Substitutions in a nanobody against a Niveibacterium GNAT superfamily N-acetyltransferase

Target acetyltransferase: MLHIRLMTPGDLDPVFDLQCRAHTPDYHESRAALASRFERGRQSCFVAELGHRAVAYLLAHPWAGPPPILHHALPKLVMPDHLFLHDLAVLPEARGAGAAAALISALEKHCRRAGFGEIRLVALVDAVSFWQRRGWKPLGGVTLDRSYGVGARLKTRAVGG

Starting nanobody: QVQLVESGGGLVQAGGSLRLSCAASGFTFSIFLMAWYRQAPGKEREWVAAIIPDLNIPRYADSVKGRFTISRDNAKNTVYLQMNSLKPEDTAVYYCNVTAANPDGYIKEYWGQGTQVTVSA

The site on the target includes a helix bearing Lys109, Arg113 and Ala114, loop residues Gln43, Pro80, Gly115 and Phe116, and strand residues His3, Arg5, Leu6 and Phe46. Everything said here about binding comes from computed structures and outcomes, not measurements.

Each mutant is built on and compared with the reference, the best design so far. Residues are the nanobody's, numbered sequentially, unless marked as the target's.

1. What does L33D/I57M do to the starting design? Prediction: It is strongly deleterious. Leu33 in CDR1 lies against target Arg113 and Ala114, and Ile57 in CDR2 against target Pro80, but the mutant cannot be placed reliably. Burying a charge may be costly, though either substitution could be responsible.

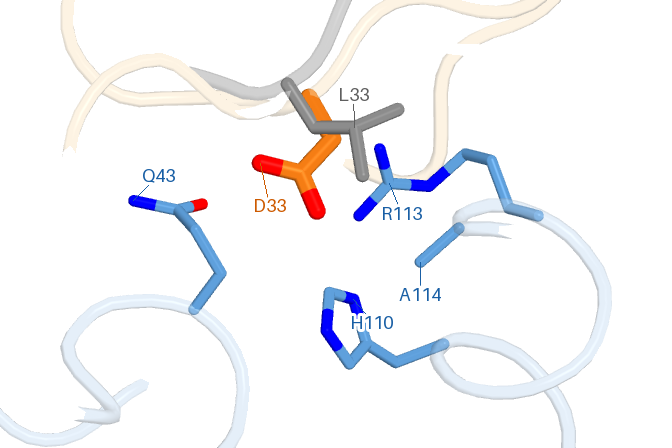
L33D near target Gln43, His110, Arg113 and Ala114, with the old side chain gray, the new one orange and target residues blue. The close-ups each come from a single predicted structure, whose polar contacts are dashed; the text goes by what most predictions agree on, which may be fewer bonds.

2. How does A101F in CDR3 fare? Prediction: It is expected to destabilize the complex. Ala101 only grazes target Leu6, and with phenylalanine no dependable binding mode emerges, perhaps because the ring lacks room.

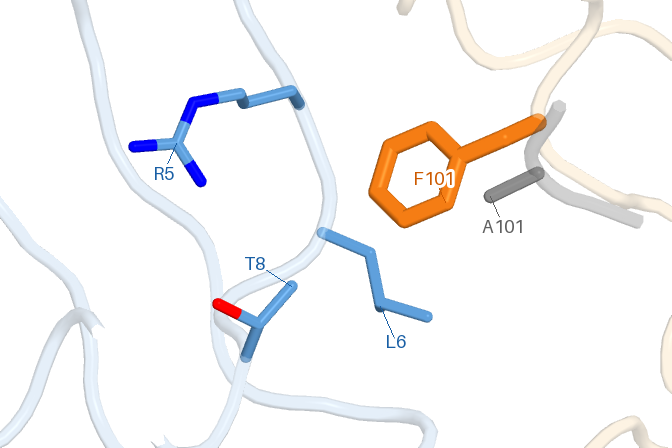
A101F beside target Arg5, Leu6 and Thr8.

3. What follows from G105Y, also in CDR3? Prediction: The substitution is neutral. Glycine brushes target Arg5 and Leu6, whereas tyrosine rests on that arginine. Meanwhile Leu55 loses its packing against target Leu77, possibly offsetting the gain.

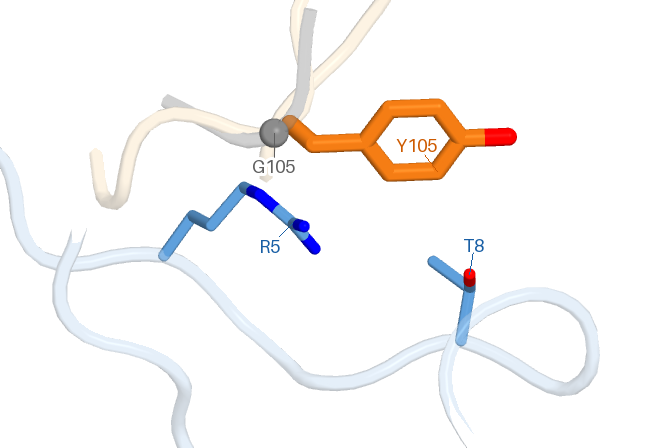
G105Y with target Arg5 and Thr8.

4. What about Y106P, one position along? Prediction: It is beneficial, and this mutant becomes the reference. Tyrosine leans on target His3, which proline scarcely reaches, and Leu55 loosens from target Leu77. These contacts do not explain the gain; proline may stiffen the loop.

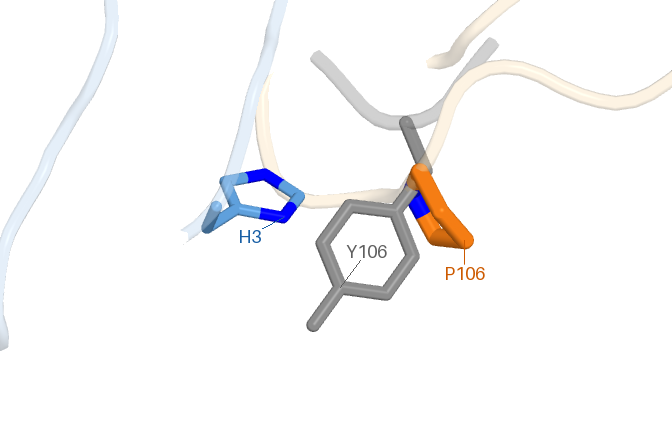
Y106P next to target His3.

5. How does CDR2 respond to I52A/L55R? Prediction: The pair is highly deleterious. Ile52 covers target Ala114 and Phe116, while Leu55 skims target Leu77. The mutant has no reliable placement, plausibly from lost hydrophobic cover, although the arginine may contribute.

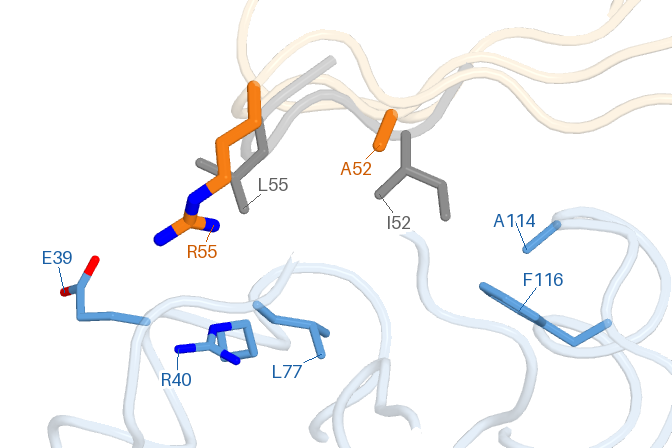
I52A/L55R laid onto the reference pose, with target Glu39, Arg40, Leu77, Ala114 and Phe116.

6. What is the effect of A50M in CDR2? Prediction: A large destabilization is expected. Ala50 sits against target Ala114, and methionine leaves the binding mode unresolved. Such a close fit probably cannot accommodate a longer side chain.

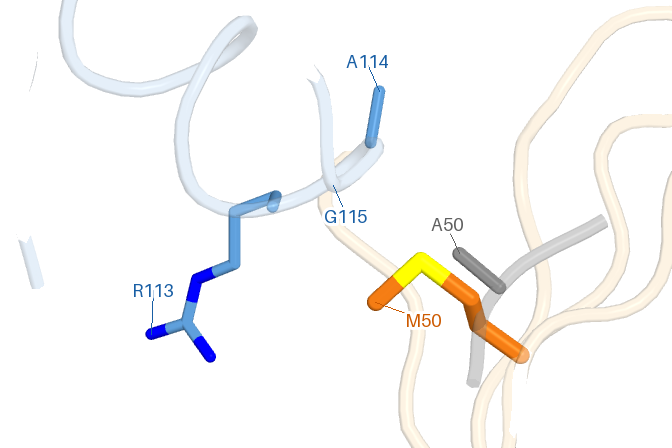
A50M facing target Arg113, Ala114 and Gly115.

7. How does F32Y/T99I/P106Y/I107E compare? Prediction: It is deleterious. Ile99 lies against target Lys109 and Arg113 but lacks threonine's hydrogen bond to the latter, and Glu107 gives up isoleucine's packing against target Arg5 and Phe46. Tyr32 and Tyr106 settle on target Leu6 and His3, respectively. Asn97 and the Leu33 backbone gain hydrogen bonds to target Arg113, and Glu109 a salt bridge to target Lys109, yet the losses apparently dominate.

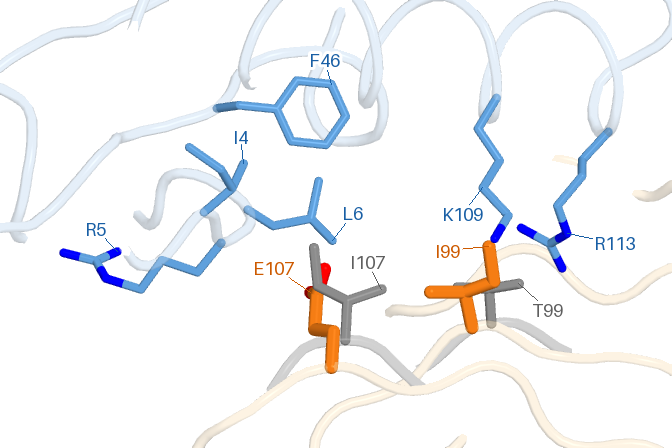
I107E and T99I among target Ile4, Arg5, Leu6, Phe46, Lys109 and Arg113.

8. What does I107E do alone? Prediction: It is strongly deleterious. Contact shifts from target Arg5 and Phe46 to target Leu6, suggesting that this spot prefers nonpolar packing despite the nearby arginine. The other substitutions in mutant 7 may have softened the loss.

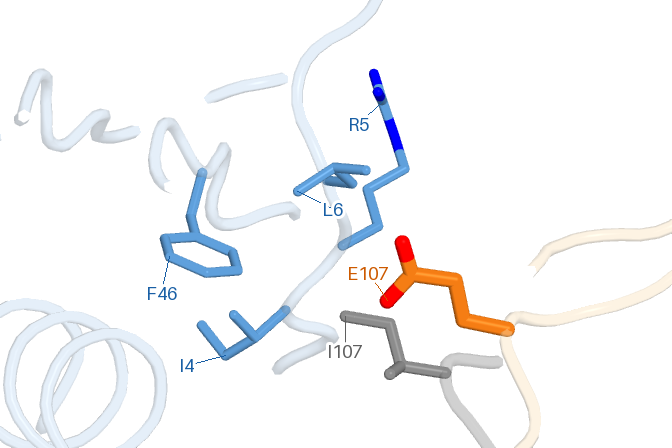
I107E with target Ile4, Arg5, Leu6 and Phe46.

9. What results from P53L/L55E/T99D/P106Y? Prediction: The set is expected to stabilize the complex and is carried forward. The nanobody shifts, and Asp99 replaces a hydrogen bond to target Arg113 with a salt bridge. The restored Tyr106 meets target His3 and Arg5 and hydrogen-bonds to target Glu49, while Leu53 and Glu55 make no lasting contact. Asn97 bonds to target Arg113, Ile52 and Asp54 take over target Gln43 from Ile31, and Ile107 leaves target Arg5 and Phe46. Charge pairing may help, but no single substitution can be credited.

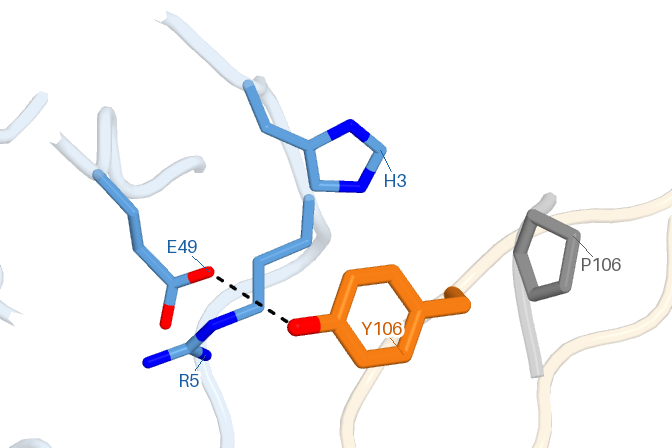
P106Y with target His3, Arg5 and Glu49, the old binder laid onto the new pose.

10. How does A50W fare in this background? Prediction: The effect is severely deleterious. Alanine's fit against target Ala114 gives way to an uncertain placement. As with methionine, crowding is the likely cause.

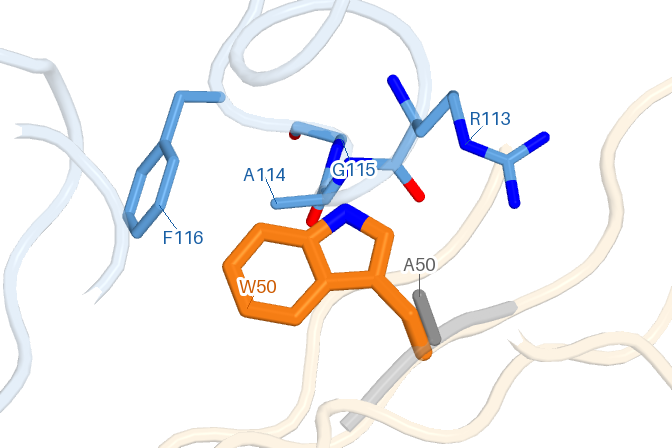
A50W laid onto the reference pose, with target Arg113, Ala114, Gly115 and Phe116.

11. What happens with R59E/D99K/D104N/I107E? Prediction: The modelled complex is greatly destabilized. In the reference, Arg59 lies over target Gly115 and Phe116, Asp99 pairs with target Arg113, Asp104 is peripheral, and Ile107 contacts target Leu6. The mutant finds no convincing arrangement. Lys99 may repel the arginine, and I107E was already deleterious alone, but the causes are not separated.

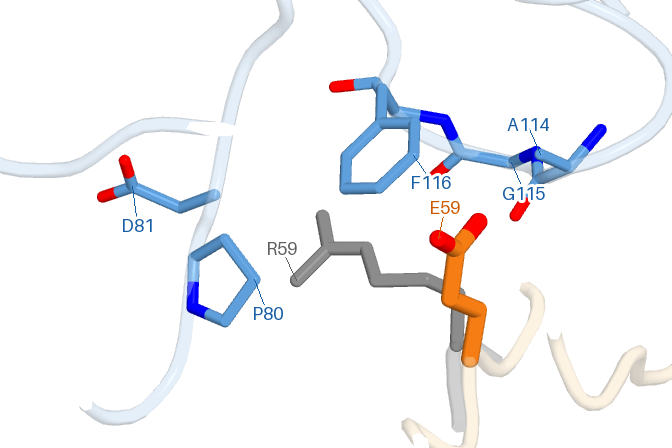
R59E laid onto the reference pose, with target Pro80, Asp81, Ala114, Gly115 and Phe116.

12. And with L33Y/R59W/N97D/Y106D? Prediction: This mutant is strongly deleterious. In a shifted pose, Asp97 forms a salt bridge with target Arg113, and Trp59 meets target Pro80, Phe116 and the Ala114 backbone. However, residue 33 moves from target Arg113 and Ala114 to target Gln43 and His110, and Asp106 offers only a hydrogen bond to target His3. Trp47 also releases target Arg113, and Phe32 target Leu6. The new bonds seem unable to repay the lost packing.

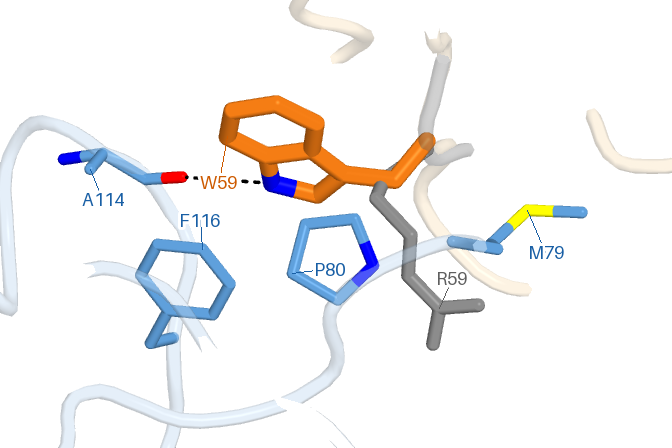
R59W with target Met79, Pro80, Ala114 and Phe116, the old binder laid onto the new pose.

13. What does A50Y/I52T/V98E/D99Y do? Prediction: It is expected to destabilize the complex severely. It alters Ala50 and Ile52, both against target Ala114, removes the Asp99 salt bridge and charges the marginal Val98. No trustworthy pose remains. Bulk at position 50 is again a suspect, though not isolated here.

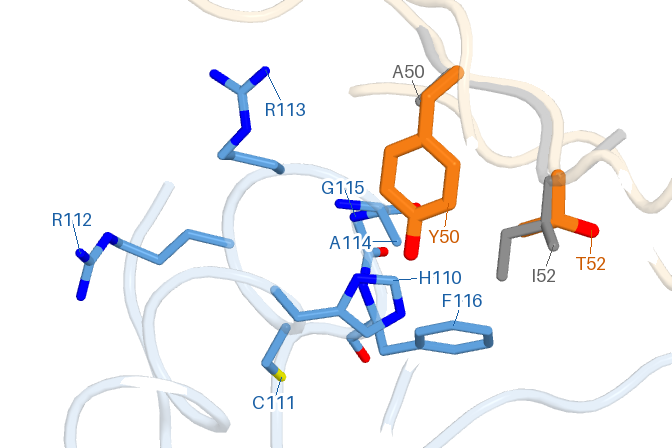
A50Y and I52T laid onto the reference pose, with target residues His110 through Phe116.

14. How does A35P/G105S compare? Prediction: The pair is neutral and is not kept. The pose shifts, with Pro35 in CDR1 pressing closer than alanine to target Arg113, while Ser105 loses glycine's backbone hydrogen bond to target Leu6. The Leu33 backbone bonds to target Arg113, and Leu53 replaces Phe32, Ile52 and Asp54 at target Gln43. Gains and losses appear to cancel.

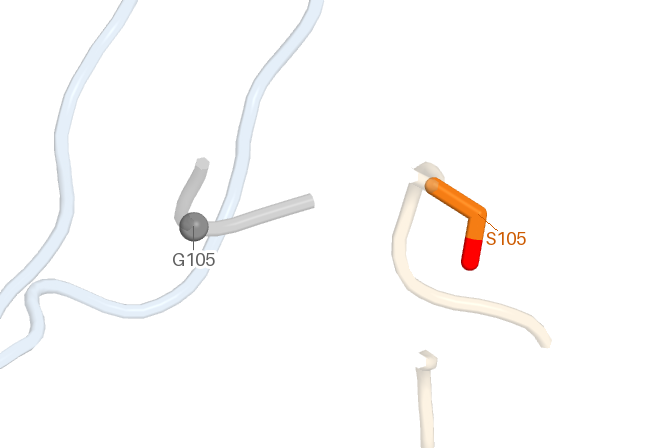
G105S, the old binder laid onto the new pose, with no target residue close enough to draw.

15. What is the effect of I57A? Prediction: It is highly deleterious. Isoleucine rests on target Pro80, whereas alanine makes no steady contact. Ile52 also leaves target Gln43 and Ala114, and Phe32 leaves that glutamine. Even with a new salt bridge from Asp99 to target Lys109, the interface appears to need this hydrophobic support.

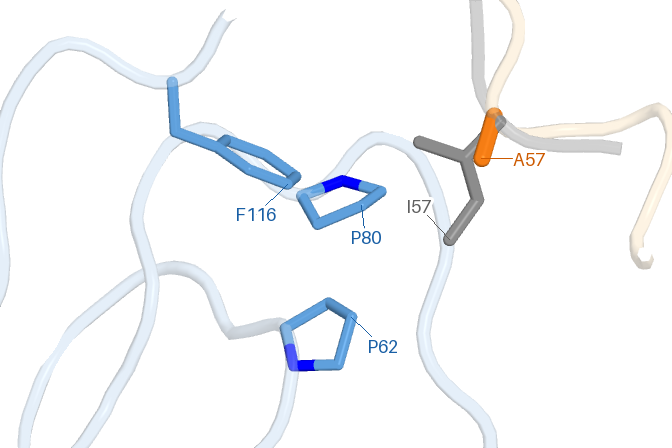
I57A near target Pro62, Pro80 and Phe116.

16. What follows from N97Y/E109D in CDR3? Prediction: The pair is beneficial and is kept. Tyr97 retains asparagine's hydrogen bond to target Arg113 and adds packing, and framework Tyr37 now engages that arginine in both ways. Asp109 keeps glutamate's salt bridge to target Lys109, but positions 99 and 109 both lose theirs to target Arg113. Aromatic cover may suit the flat guanidinium group, though neither substitution is tested alone.

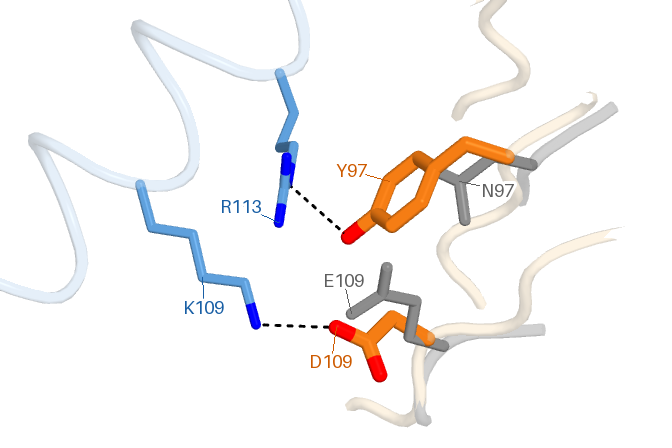
N97Y/E109D with target Lys109 and Arg113.

Mutant 16 is the best design overall. It differs from the start by P53L/L55E/N97Y/T99D/E109D and is predicted to be far better, with a confidently modelled interface.

Final nanobody: QVQLVESGGGLVQAGGSLRLSCAASGFTFSIFLMAWYRQAPGKEREWVAAIILDENIPRYADSVKGRFTISRDNAKNTVYLQMNSLKPEDTAVYYCYVDAANPDGYIKDYWGQGTQVTVSA

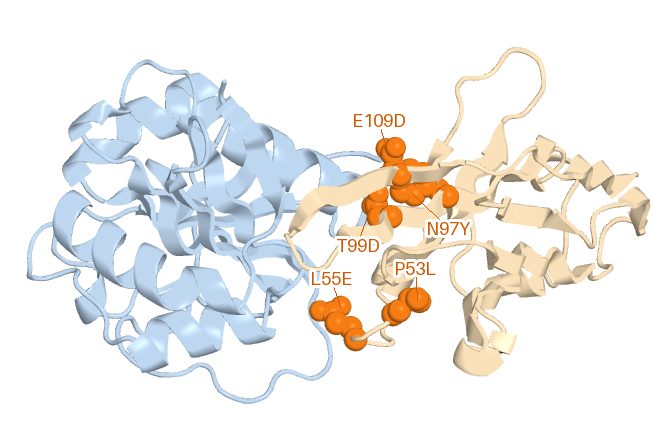
The final complex, with the target pale blue, the binder pale orange and side chains that differ from the start as orange spheres.

The predictions favor a binder that surrounds target Arg113 with Leu33 and hydrogen-bonding aromatics (Tyr37, Trp47 and Tyr97), and offers target Lys109 an acid at position 109. They favor a small residue at 50 against target Ala114, hydrophobic side chains at 52 and 57 for target Phe116 and Pro80, and a retained Arg59 over target Gly115. Phe32, the Gly105 backbone and a nonpolar residue at 107 hold target Leu6, while Asp54 bonds to target Gln43. Positions 105 and 106 tolerate some variety. The predictions argue against bulk at 50 or 101, truncation at 57 and glutamate at 107, and, less certainly because the substitutions came in groups, against replacing Leu33, shrinking Ile52 or reversing the charges at 59 and 99.